# Side-chain replacements in a minibinder against a fungal hydrophobin

A site built largely from loops asks a binder to cover nonpolar side chains while accommodating the charges and backbone groups that lie among them. The target here, a hydrophobin from Sordariomycetes, presents such a surface, with valines and aromatic rings next to arginines and acidic residues. The binder is a helical protein of 79 residues. All structures and binding effects are computed rather than measured, and they may be mistaken.

Target sequence: MRYSILILAPTIVLGQIFSSAGEPATGPLCCNRGVVDTSGTCKSLNLNAYACESIRSNSAKAVAGDPDSKSGCDNGVFELFPVGRDVKAFVPNSGDTIKLGPSSLGDAFTAFIGCAD

Starting binder sequence: LSAEEKAQIFLKEIKEDLEVYLINGPPISDALEMGRKKAKEYLDEEKVKIILKYIDEVEKSSNISKEIEKFIKVIEELQ

Modelled complex:
Amino acid sequence: MRYSILILAPTIVLGQIFSSAGEPATGPLCCNRGVVDTSGTCKSLNLNAYACESIRSNSAKAVAGDPDSKSGCDNGVFELFPVGRDVKAFVPNSGDTIKLGPSSLGDAFTAFIGCAD
Amino acid sequence: LSAEEKAQIFLKEIKEDLEVYLINGPPISDALEMGRKKAKEYLDEEKVKIILKYIDEVEKSSNISKEIEKFIKVIEELQ
């Protein structure tokens, strides 16, 4: 079924429910390893684009490059937001535009686009 | 998870990171580091050698995008 319900204007993946990973925010957040940002917002700031959550904050120790960090971000292959980043900006109106998952544990989230180094 | 399921999840995740890079995503370094540090945990020894070889080829390449396209095809053959 190509279209059955519009949720914040995304195409519904058949049978999968995505939970919101929170509204766009800045600060120490858990993000994935990269996302395409067709708006060019992050690029215009000389930053990279990542799918991020704001439900859970991470500690300053989880900011980029600490694979052994004990922050709120789990850095495993199965985790949807494994990398702690200092999110400096976000793409306006990008909340719930990125679909991640389902993970091996069944987690599926919609996320926003954060800009970080 | 079975050994085959672990392998498929790892291969899917690294392939997706490489595909994002080709479209105009972030630096590839997080994906390559994940590959080096986690490959042995998820793949048999033969597949680990292949993955590490192609990570090295990407890192030393003067044409990273072309080498990533080769790496993606190799990953698809492993799947």

Each round makes replacements in the template, the best design so far, and is judged against it. Target residues are always labelled as such, and all others belong to the binder.

## The faces of helices 1 and 2

Round 1 tests D30A+E33T in helix 2. D30 lies against target R33 and forms a salt bridge with target R85, while E33 has no lasting contact. The variant is predicted to bind the target far worse, and it cannot be placed reliably on the site. Loss of the D30 carboxylate is the likely cause, although the two replacements are not separated.

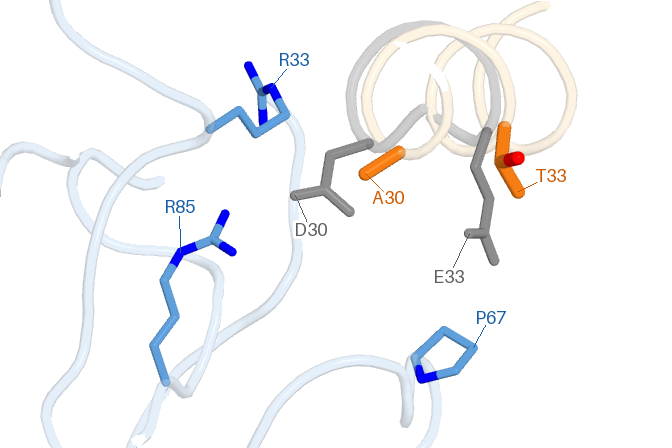
D30A+E33T laid onto the template's pose near target R33, P67 and R85, with old side chains in gray, new ones in orange and target residues in blue. Dashes in these pictures mark polar contacts in a single prediction; the discussion ignores those that don't recur across predictions.

Round 2 makes F10Y+E33V. F10, in helix 1, only grazes target V77, and E33 has no steady partner. Predicted binding goes down, and no dependable pose emerges. A hydroxyl beside a nonpolar patch or a β-branched valine in a helix could each be costly, but the contacts do not settle the cause.

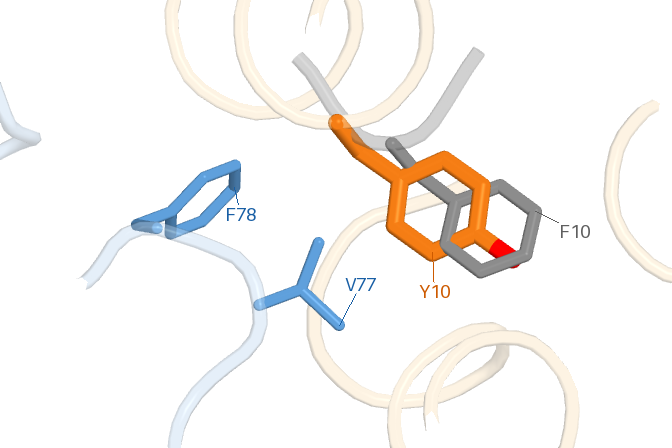
F10Y beside target V77 and F78.

Round 3 introduces A31I in helix 2, where the alanine just reaches target R33. In the model, this replacement seems to hurt binding. The variant's placement is uncertain, so the contacts cannot show why this template disfavors the larger side chain.

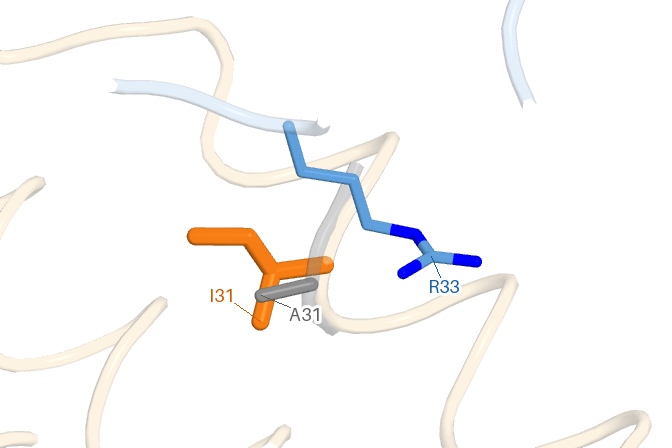
A31I near target R33.

Round 4 combines D30Y+K37A, replacing the aspartate that meets target R33 and R85 and a helix 2 lysine with no stable contact. The variant is expected to bind much worse and has no well-defined pose. Tyrosine is bulky and neutral, so it probably cannot stand in for a compact acid beside the arginines. K37A may also contribute.

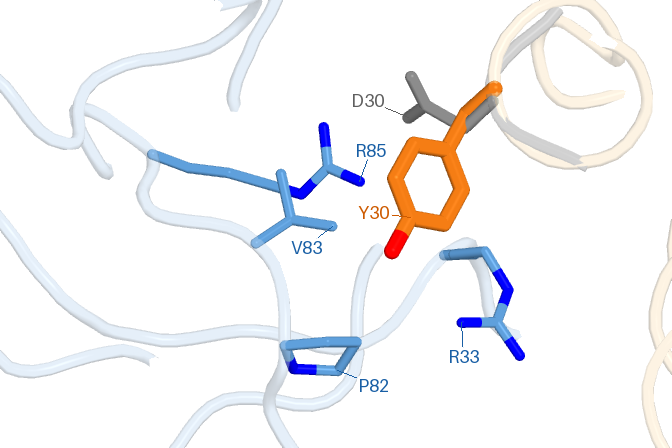
D30Y laid onto the template's pose, with target R33, P82, V83 and R85.

## The end of helix 1 and the adjoining loop

Round 5 tests P26E+D30E. The loop residue P26 rests on target G34, N48 and Y50, and D30 pairs with target R85. Computed binding falls, leaving no reliable pose. Position 30 keeps its charge, so the cost may come from the longer acid, from exchanging a rigid proline for a charged residue, or from both.

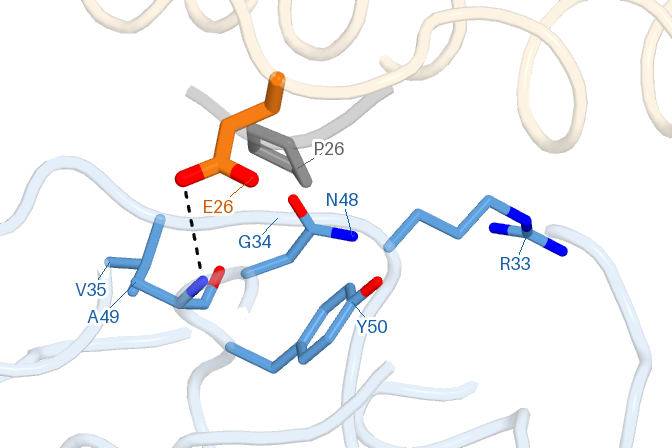
P26E among target R33, G34, V35, N48, A49 and Y50.

Round 6 makes P27I at the neighboring proline, which sits against target N48. The prediction suggests that this hurts binding severely, and the binder no longer docks convincingly. Proline restricts backbone rotation, and isoleucine plausibly loosens or crowds the loop.

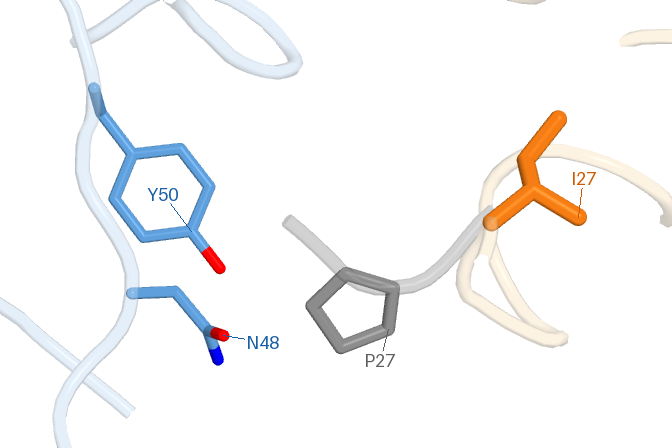
P27I laid onto the template's pose, beside target N48 and Y50.

Round 7 applies N24E+E41V to the template, which is still the starting design. N24, at the end of helix 1, brushes target K43, and E41 in helix 2 makes no consistent contact. The variant is predicted to bind better and becomes the template.

E24 now lies against target V36 and hydrogen bonds to the backbone of target D37, while V41 has no steady contact. The pose also shifts: V20 meets target G34 and Y42 hydrogen bonds to target S104, while P26 eases away from target G34 and Y50, and P27 from target N48. Glutamate's longer reach may anchor the helix end, although this round cannot assign the gain to either replacement.

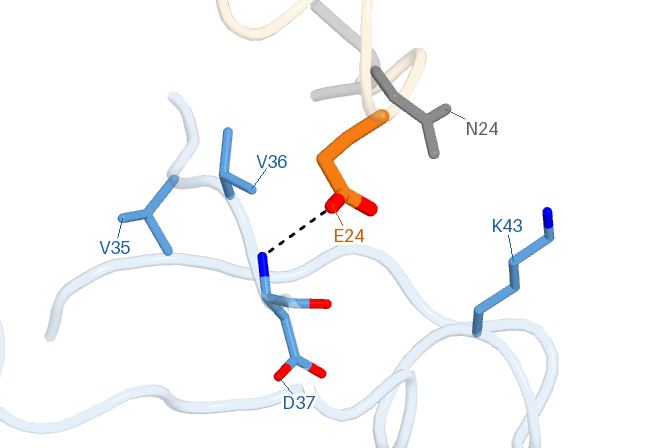
N24E with target V35, V36, D37 and K43.

Round 8 tries P27Q, with the proline now only skimming target N48 and Y50. Modelled binding goes down. Q27 retains a marginal contact with target N48. Since both a polar and a nonpolar substitute fare poorly, proline's value probably lies in shaping the loop.

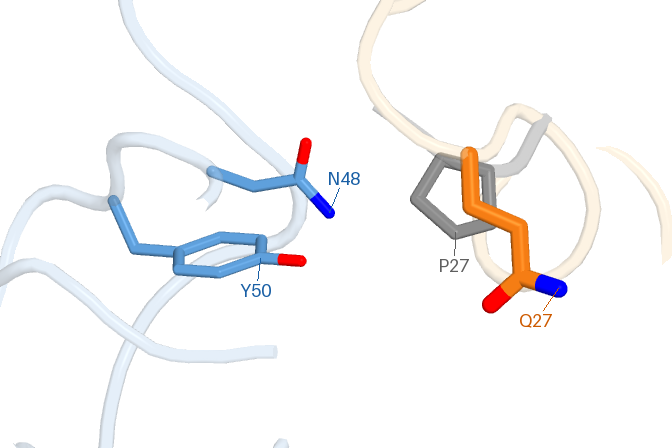
P27Q next to target N48 and Y50.

## The nonpolar patch and the interface rim

Round 9 makes Y42F in helix 2. The tyrosine leans on target F78 and S104 and hydrogen bonds to that serine. Removing the hydroxyl seems to help predicted binding, and the replacement is carried forward. F42 keeps the packing and adds target V77, which V41 now touches too. Better nonpolar coverage apparently outweighs the lost hydrogen bond, for which water would compete.

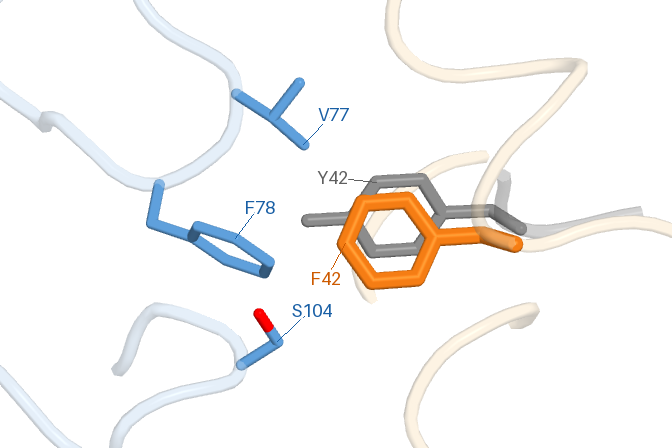
Y42F with target V77, F78 and S104.

Round 10 tests G25H+I75V. The loop residue G25 lightly touches target N48, and I75 in helix 4 has no regular contact. The variant is computed to bind better, so both replacements enter the template. H25 still only grazes target N48, and V75 gains no partner. E13 loses its salt bridge to target R33, and K38 loses a hydrogen bond to the backbone of target V77. These contacts do not explain the improvement.

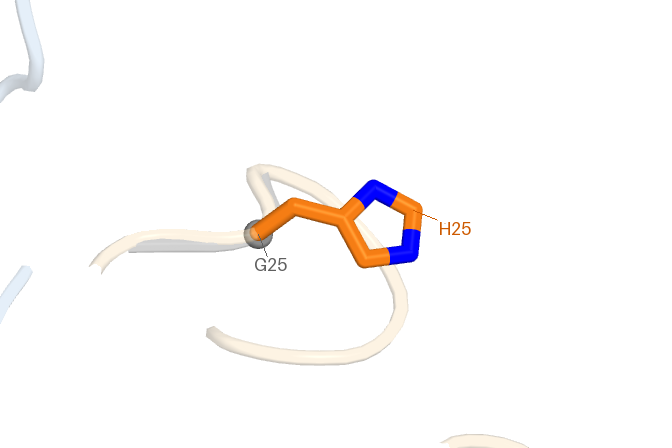
G25H, with no target residue close enough to be drawn.

Round 11 combines I9L+V41A. I9 in helix 1 skirts target P102, S103 and S104, while V41 rests on target V77. Expected binding drops. L9 makes the same faint contacts and E13 regains its salt bridge to target R33, but A41 falls short of target V77. The lost packing is the simplest explanation, though I9L cannot be excluded.

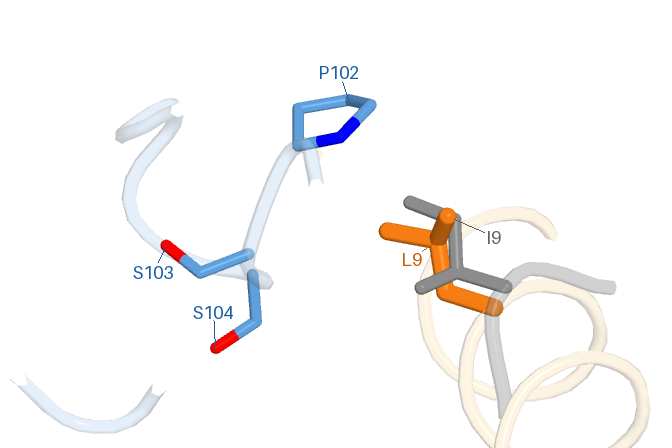
I9L near target P102, S103 and S104.

## Positions facing target R33 to D37

Round 12 makes D17T+E24R in helix 1. D17 lies against target R33 in a salt bridge, and E24 engages target V36 and the backbone of target D37. The pair appears to hurt binding greatly in the model, and no trustworthy pose remains. Removing both acids and adding a positive charge probably suits this arginine-bearing stretch poorly, but the share of each replacement is unknown.

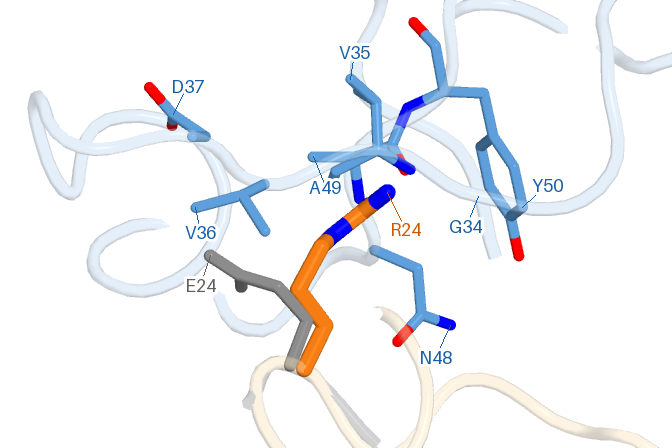
E24R laid onto the template's pose, with target G34 to D37 and N48 to Y50.

Round 13 tests K6R+E24N. K6 in helix 1 contacts target S104, and E24 again starts from its hold on target V36 and D37. The variant is predicted to bind far worse. R6 still meets target S104, whereas N24 gives up the glutamate's contacts and hydrogen bonds to the backbone of target V35. The shorter, neutral amide is therefore the likelier cause.

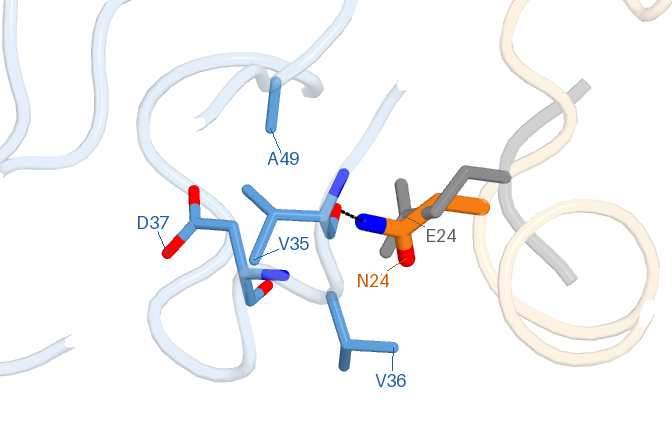
E24N beside target V35, V36, D37 and A49.

Round 14 makes E24K alone, replacing the same glutamate at target V36 and D37. Computed binding goes down sharply, and the variant has no settled placement. This isolates position 24. Lysine has ample length but cannot accept a hydrogen bond from a backbone NH, and asparagine can accept one but is shorter. The site thus seems to favor an acceptor with glutamate's reach and charge.

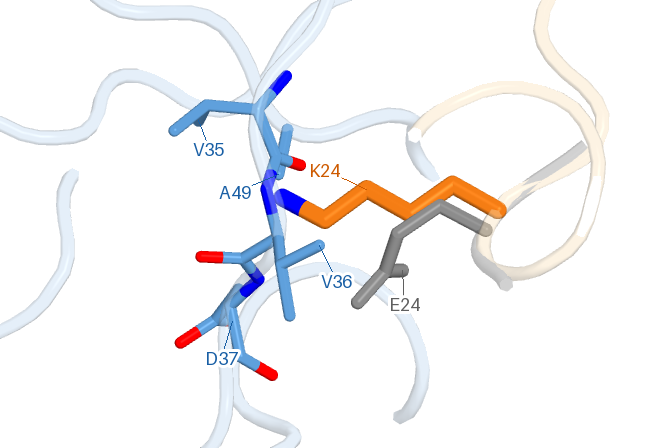
E24K laid onto the template's pose, near target V35, V36, D37 and A49.

Round 15 repeats A31I on the current template, where A31 remains at the edge of contact with target R33. Here the replacement seems to help modelled binding, and it is kept. I31 itself hardly touches the arginine. However, E13 recovers its salt bridge to target R33, P26 settles on target G34 and P27 on target Y50, while D30 loses contact with target V83. Isoleucine may act indirectly by adjusting how the helices and loop sit. The contrast with round 3 suggests that this depends on replacements adopted in between.

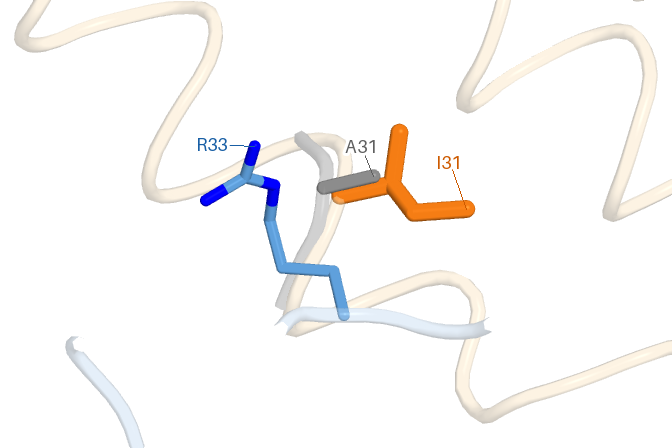
A31I with target R33.

Round 16 introduces V20S in helix 1, where valine covers target G34 and V35. The variant is expected to bind much worse, and its position on the target is unresolved. Serine is smaller and polar, so it probably leaves a gap and puts a hydroxyl against a nonpolar surface.

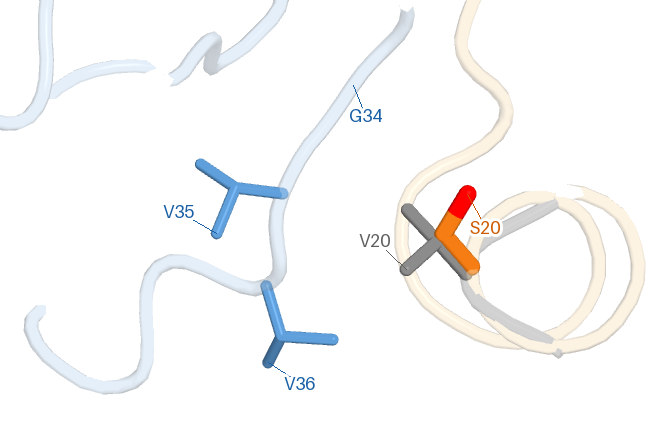
V20S laid onto the template's pose, facing target G34, V35 and V36.

Round 17 makes P26K, replacing the loop proline that sits on target G34. Predicted binding falls steeply. K26 lies against target N48 instead, K6 leaves target S104, and P27 leaves target Y50. New contacts from V20 to target V36 and from K38 to the backbone of target V77 do not compensate. Consistent with round 5, a flexible charged residue seems a poor substitute for the compact ring.

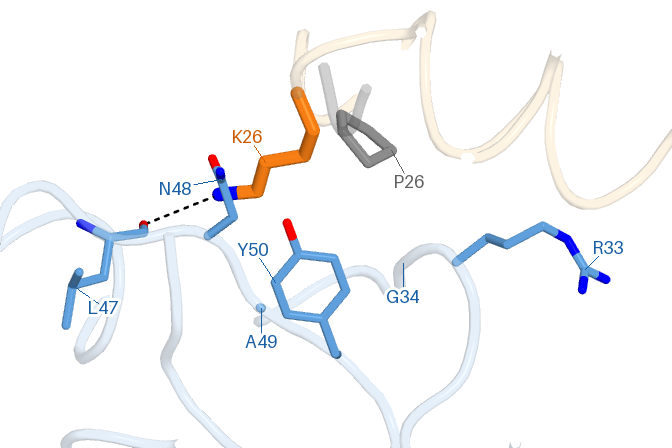
P26K among target R33, G34 and L47 to Y50.

## The assembled interface

The best design is the round 15 variant, which carries N24E+G25H+A31I+E41V+Y42F+I75V. It is predicted to bind far better than the starting design, and its interface is modelled with confidence.

Final binder sequence: LSAEEKAQIFLKEIKEDLEVYLIEHPPISDILEMGRKKAKVFLDEEKVKIILKYIDEVEKSSNISKEIEKFIKVVEELQ

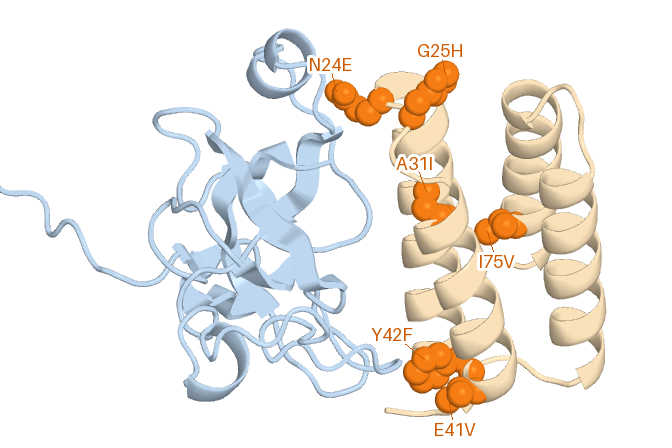
The final complex, with the target in pale blue, the binder in pale orange and side chains that differ from the start as orange spheres.

The predictions favor a binder that presents acids to the target's arginines, with E13 and D17 at target R33 and D30 at target R85. The support for D17 and D30 comes from paired replacements, and the E13 salt bridge comes and goes without tracking the outcome. Along target G34 to D37, they favor a nonpolar valine at position 20 and a glutamate at 24 that reaches the backbone, followed by prolines at 26 and 27 in the loop.

Over target V77 and F78, phenylalanine is preferred to tyrosine at position 42, probably assisted by valine at 41. Isoleucine at 31 is favored only in the later template, and H25 and V75 are supported only as a pair. The changes to avoid, according to the predictions, are removing the acids at 17 and 30, shortening position 24 or making it positive, placing a small polar residue at 20, and replacing either loop proline.